A binder for this site had to reconcile charge with nonpolar packing. The target, an OmpR/PhoB-type domain-containing protein from an unclassified Pseudomonas, presented a surface of helices, strands and loops on which arginines and aspartates lay among prolines and hydrophobic side chains.

Target sequence: MSTTLPVVVDDDHIKPECPDAPADVQRFAGFTLEHATRQLTRPDGVSLTLPRSDYQVLCELLAASNRVLSRDRLTRSAFGREHLPDDRSVDMCISRLRQQLRRAPGADVQILTLRNEGYLLSIARAEVG

The starting design was a 63-residue minibinder: MTIEEYNRLLDEIVENDEPADKLYDLMMRFWEEIGQKNVEAFDEVEYRYDEAYYELYRKKLQQ

Modelled complex:
């Protein structure tokens, strides 16, 4: 594909479907998340495919950039439904994600529970010390 | 457990109008036994869990 396109677009508009375009990769705390495949690769190079719901929750937490996400928000994003009484589906997603994050020795990332508010992904790499 | 056994147990929970906690227990068991090694099967099972949860909730709202 030529570098000269007929349209004047930003990086997030029109991209050729070229095999050299690794745009669907997000890196955090030494992990690599491949969006097209839902594969999470640990800093030690071991990869796993996330369940669809776990993947959606992780994406929301990453996009929130240190902001707390409510169970209502996460349930709607990951399951496409409102959060109803006794619905623990998001909590189980968080439990599974925490398990995967802990399997990376020395990773400075954790999911925090804020009582009565929801969940937050904390990456300690930017912290003092 | 197999996917077929999971689906039968899930149908029984909904049919008998049992507490939603039983769906969670069944889901946790499936994850531990199968889902970690077969994510596609887990996605299918979780989708059916979502449908079952809604069905139980809707039944609670009816007289």
């Amino acid at each position: 594909m030529s570098t000269t396109l007929p349209v004047v677009v930003d990086d997030d508009h029109i991209k050729p479907e070229c095999p050299d375009a690794p745009a669907d990769v997000q890196r955090f705390a030494g992990f690599t998340l491949e969006h097209a495949t839902r594969q999470l690769t640990r800093p030690d190079g071991v990869s796993l495919t996330l369940p669809r719901s776990d993947y959606q929750v992780l994406c929301e937490l990453l996009a929130a950039s240190n902001r707390v996400l409510s169970r209502d928000r996460l349930t709607r994003s990951a399951f496409g439904r409102e959060h109803l009484p006794d619905d623990r589906s998001v909590d189980m997603c968080i439990s599974r994600l925490r398990q995967q994050l802990r399997r990376a020795p020395g990773a400075d990332v954790q999911i925090l529970t804020l009582r009565n508010e929801g969940y937050l992904l904390s990456i300690a790499r930017a912290e003092v010390g | 457990m197999t996917i077929e056994e999971y689906n039968r147990l899930l149908d029984e929970i909904v049919e008998n109008d049992e507490p939603a906690d039983k769906l969670y227990d069944l889901m946790m068991r499936f994850w531990e036994e199968i889902g970690q090694k077969n994510v596609e099967a887990f996605d299918e099972v979780e989708y059916r869990y979502d449908e079952a949860y809604y069905e139980l909730y809707r039944k609670k709202l009816q007289q």

All structures and effects on binding here were computed rather than measured, and may be mistaken. Mutations always refer to the binder, and each step was compared with the working design, the best found up to that point.

## Step 1: Y24D/Y53Q

There was reason to expect that Y24D/Y53Q would weaken binding. On binder helix 2, Y24 had hydrogen-bonded to the target's backbone from D87 to S89; aspartate traded those bonds for a salt bridge to R88. On helix 3, glutamine lost Y53's contacts with target L84 and P85. Either loss could have been responsible, and neither mutation was kept.

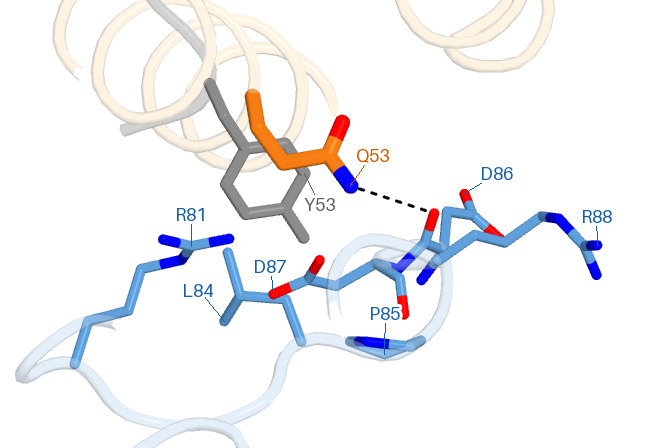
Y53Q beside target L84, P85 and D87, with the old side chain gray, the new one orange and target residues blue. Each close-up shows one of several predicted models, with close polar atoms joined by dashes; some don't hold up in repeat predictions, and the text doesn't count them.

## Step 2: D43Y/D50S/K60Q

D43Y/D50S/K60Q seemed to diminish predicted affinity sharply, leaving no reliable bound structure. The original helix 3 residues had formed salt bridges with target R38, R81 and D86, respectively. Removing these charges together probably cost too much, and the variant was dropped.

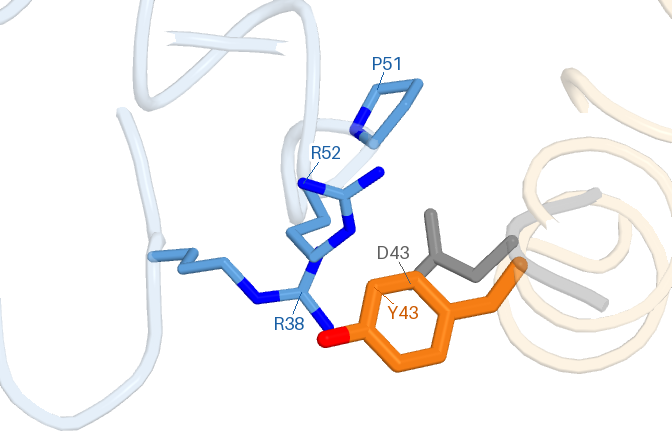
D43Y, overlaid on the earlier pose, near target R38, P51 and R52.

## Step 3: Y24D/D43Q

The Y24D/D43Q variant fell far short of the working design in modelled binding and was discarded. It could not be placed with confidence. Besides losing the tyrosine ring, it neutralized D43, which had paired with target R38 and hydrogen-bonded to the R52 backbone.

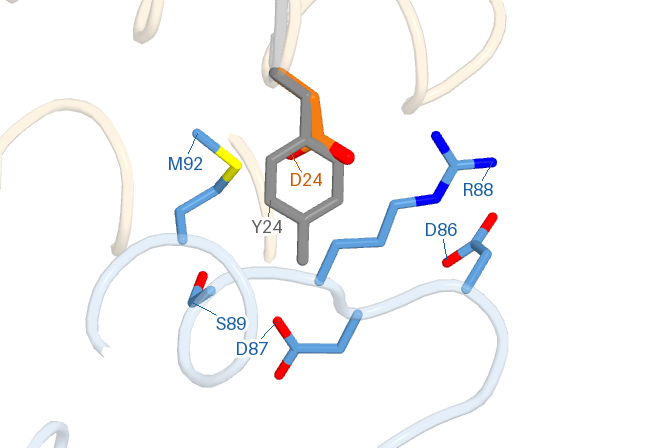
Y24D, overlaid on the earlier pose, near target D87, R88, S89 and M92.

## Step 4: Q36M

Following Q36M, the complex showed severely impaired predicted binding and no dependable pose. Q36, on binder helix 2, had only grazed target R103, so its contacts did not explain the result. Glutamine stayed.

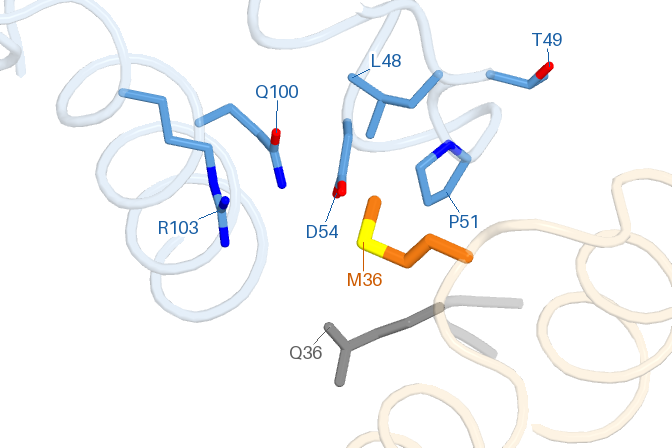
Q36M near target Q100 and R103.

## Step 5: F42D

F42D was expected to make binding much weaker, and its placement was uncertain. The helix 3 phenylalanine had rested against target P51 and R96. Although aspartate can pair with arginine, the broad nonpolar ring apparently mattered more here, and it was retained.

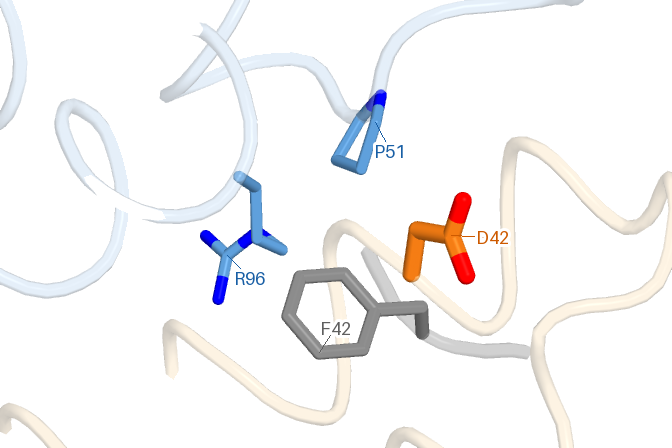
F42D beside target P51 and R96.

## Step 6: D21L/E46R

D21L/E46R appeared to lower computed affinity and was set aside. Binder L21 still touched target R88 but could not reproduce the aspartate's salt bridge. On helix 3, E46R gave up a bridge to target R96 and a hydrogen bond to S53, and brought positive charge near R81. Both mutations plausibly spoiled the charge match.

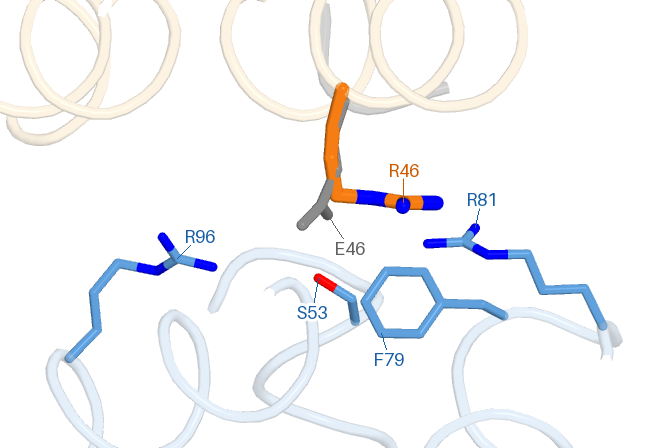
E46R among target S53, F79, R81 and R96.

## Step 7: F42Q/D43K/K60G

The F42Q/D43K/K60G variant was predicted to underperform the working design badly, with no trustworthy complex. It removed the ring against target P51, reversed the charge facing R38 and deleted the partner of D86. The effects could not be separated, and none of the mutations was kept.

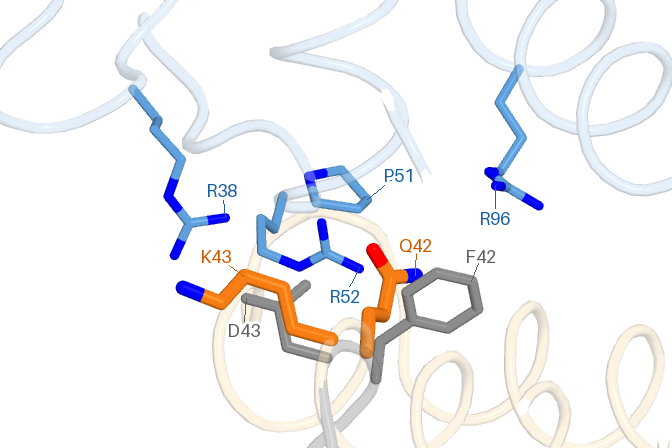
F42Q and D43K, overlaid on the earlier pose, near target R38, P51, R52 and R96.

## Step 8: W31D

After W31D, modelled binding was greatly impaired and the binder had no clear position. From helix 2, W31 had covered target P51 and R96 alongside binder F42. A small carboxylate presumably could not replace that surface, so tryptophan remained.

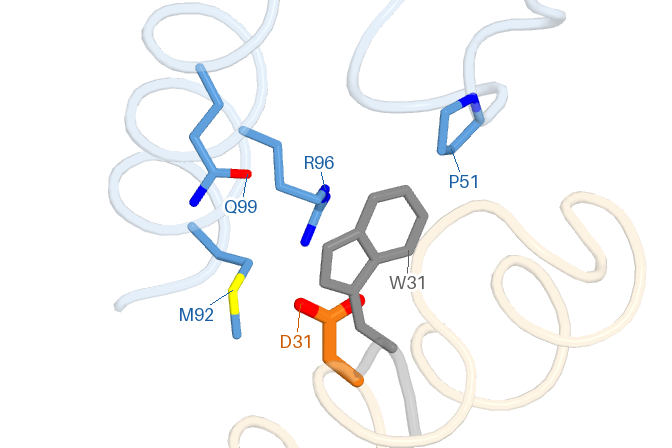
W31D beside target P51 and R96.

## Step 9: A20M/E32Q

There were grounds to expect stronger binding from A20M/E32Q, which became the working design. Both sites lay on binder helix 2. Methionine settled against target D86, which alanine had hardly reached, while position 32 made no lasting contact either way. The added packing was the likelier cause, though it was not tested alone.

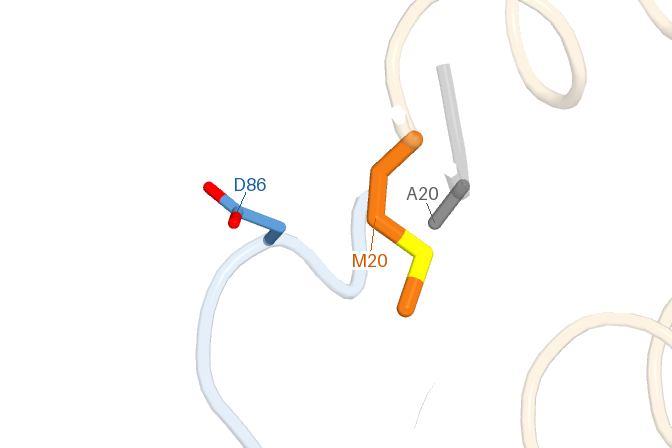
A20M beside target D86.

## Step 10: Q36T/Y57F

Q36T/Y57F seemed to reduce predicted affinity heavily and was dropped, having given no convincing pose. Binder Q36 had only brushed target Q99, and phenylalanine preserved the ring that Y57, on helix 3, had laid against target L84 and P85. The contacts offered no clear explanation.

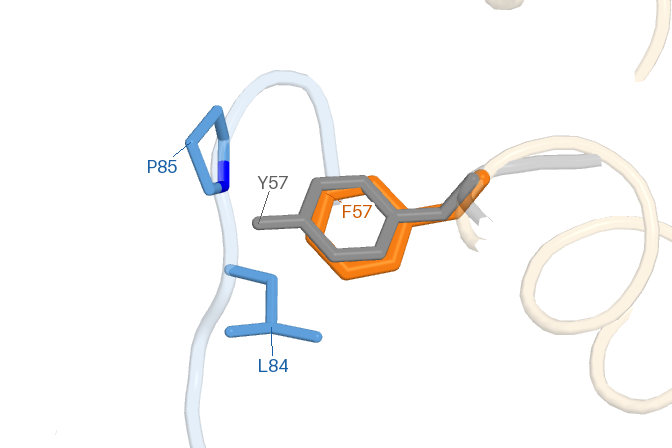
Y57F, overlaid on the earlier pose, beside target L84 and P85.

## Step 11: D50Q

The D50Q variant outperformed the working design in computed binding and replaced it. Aspartate had formed a salt bridge with target R81. Glutamine instead hydrogen-bonded to R81 and S89 and lay against F79, while binder Y54 gained contact with target L84. The longer, neutral amide seemed to suit this mixed patch.

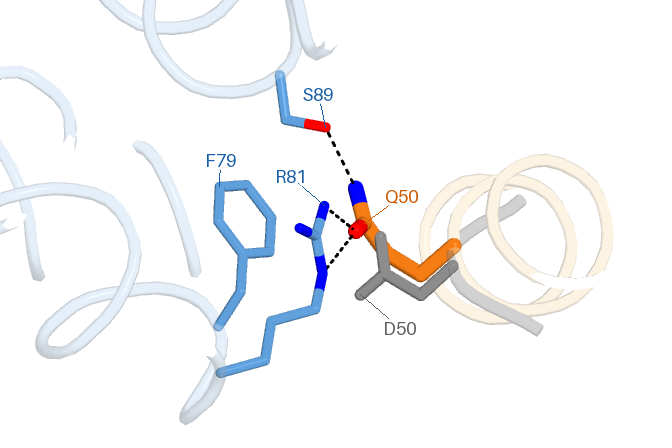
D50Q among target F79, R81 and S89.

## Step 12: E44R/E46Y/Q50H

Following E44R/E46Y/Q50H, predicted binding deteriorated greatly, and the variant was discarded. Binder position 44 stayed clear of the target. Y46 reached the backbone of target S89 but lost the R96 salt bridge, and H50 kept a hydrogen bond to R81 but not to S89. Binder M28 also left target M92. A new bond from binder Y49 to S89 apparently did not compensate.

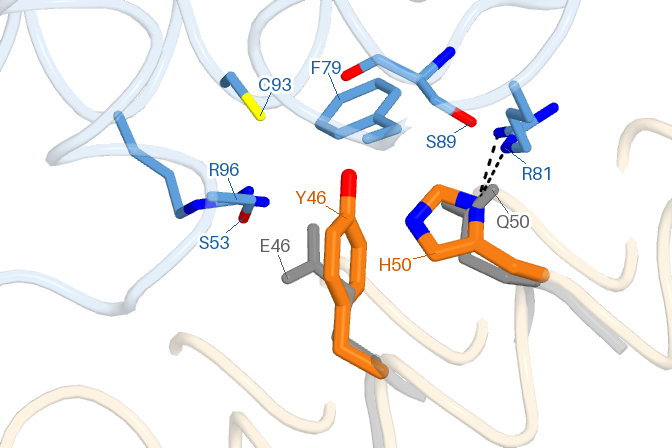
E46Y and Q50H among target S53, F79, R81, S89 and R96.

## Step 13: M27I/D43W

M27I/D43W was expected to weaken binding drastically, and no reliable complex emerged. M27, on binder helix 2, had leaned on target M92. Branched isoleucine may have fitted poorly there, and tryptophan could not supply the charge opposite target R38. Neither was kept.

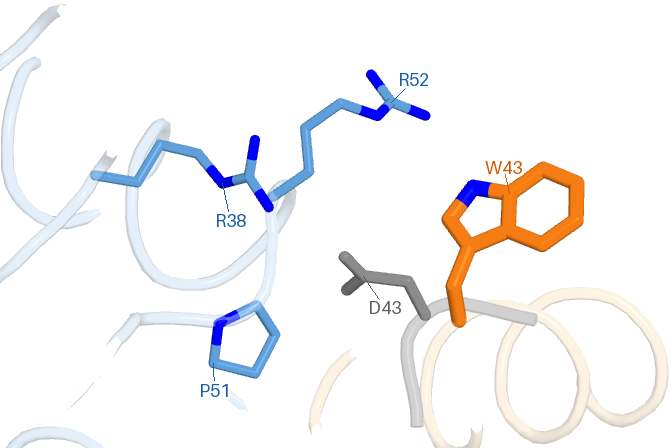
D43W near target R38, P51 and R52.

## Step 14: D43E

D43E appeared to diminish modelled affinity. Glutamate preserved the salt bridge to target R38 and the hydrogen bond to the R52 backbone, but its packing shifted from R52 to P51. With charge unchanged, side-chain length seemed to matter, and aspartate stayed.

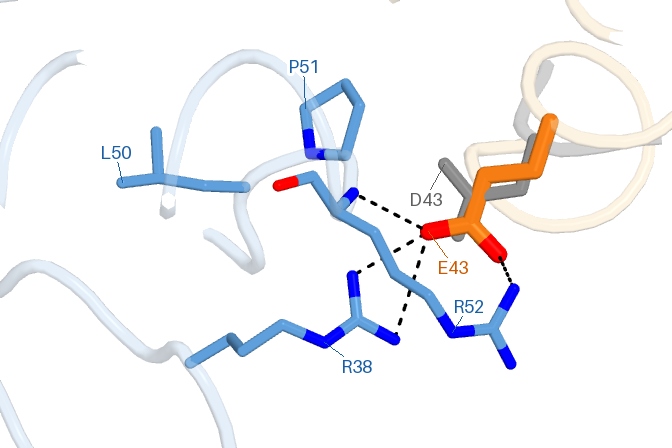
D43E among target R38, P51 and R52.

## Step 15: F42M/Y53S

The F42M/Y53S variant trailed the working design in predicted binding and was not adopted. Methionine still met target P51 but not R96, and serine kept only a faint touch on target D87. Binder D43 also lost its bonds to target R38 and R52, and binder E46 came near the like-charged target D54, suggesting that the interface had shifted.

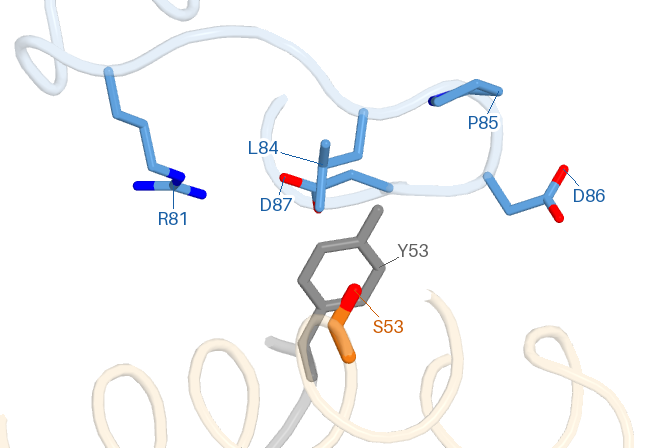
Y53S near target L84, P85 and D87.

## Step 16: Q32E/Y53L/R58L

With Q32E/Y53L/R58L, the complex showed improved computed binding, and all three were carried forward. Restoring binder E32 removed a marginal contact with target Q99, and position 58 on helix 3 stayed off the target. L53 gave up the tyrosine's contacts with target L84 and P85 and only skimmed R81, D87 and S89. The contacts did not account for the gain.

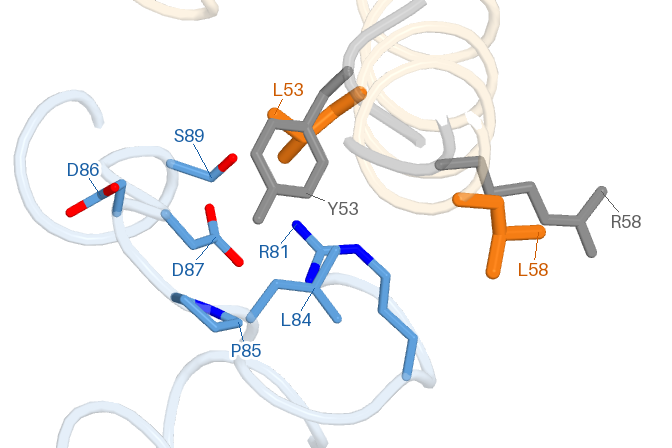
Y53L and R58L, with target R81, L84, P85, D87 and S89.

## Step 17: E46K/L53F

There was reason to expect much weaker binding from E46K/L53F, which was dropped. Lysine kept the hydrogen bond to target S53 but faced R96 with a like charge. Phenylalanine gained packing against target L84, D86 and D87, while binder Q50 lost its bond to S89. Charge reversal was a plausible cause, though not an isolated one.

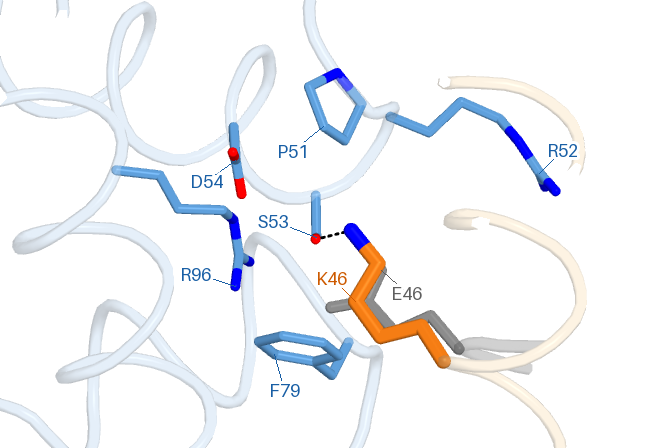
E46K near target S53, F79 and R96.

## Step 18: Y24L/D43L

Y24L/D43L seemed to cut predicted affinity steeply, leaving the pose unresolved, and was not kept. Leucine side chains could reproduce neither Y24's hydrogen bonds to the backbone of target D86 and R88 nor D43's bonds to target R38 and R52.

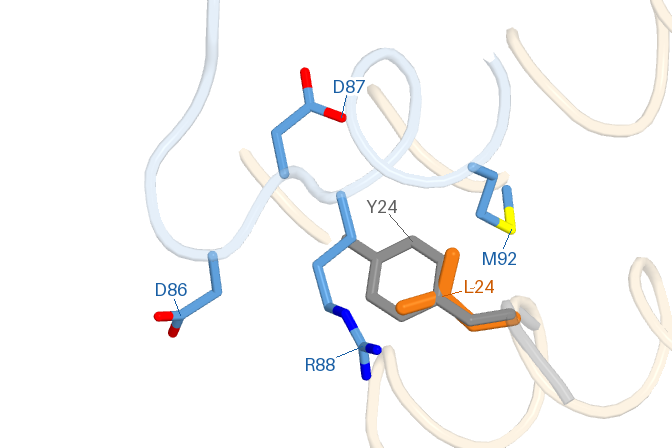
Y24L, overlaid on the earlier pose, near target D86, D87, R88 and M92.

## What the predictions favored

The best design came from step 16 and differed from the start by A20M/D50Q/Y53L/R58L. It had a confidently modelled interface and far better predicted binding.

Its sequence was: MTIEEYNRLLDEIVENDEPMDKLYDLMMRFWEEIGQKNVEAFDEVEYRYQEALYELYLKKLQQ

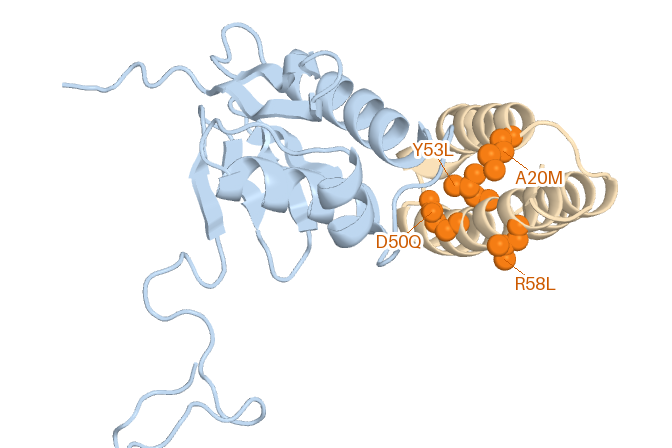
The whole final complex, with the target pale blue, the binder pale orange and side chains that differ from the start as orange spheres.

The predictions favored large aromatics at binder positions 31 and 42, covering target P51 and R96; aspartate at either was very costly. Binder Y24 combined packing with backbone hydrogen bonds around target R88, and every variant lacking it fared worse, though each carried another mutation. Binder M27 and Y49 lay against target M92, V39 against T49, and Y54 and Y57 against L84.

Acidic residues were favored at binder positions 21, 43 and 46, opposite target R88, R38 and R96. At 43, aspartate was preferred even to glutamate, whereas the evidence for 21 and 46 came from combined mutations. Binder position 50 did better with glutamine, which linked target F79, R81 and S89, than with an acid. M20, L53 and L58 arrived only in combinations, so their separate value stayed uncertain.

The predictions argued against losing the rings at binder positions 24, 31 and 42, neutralizing or reversing the charges at 43 and 46, and treating Q36 as free to change merely because it made so little contact.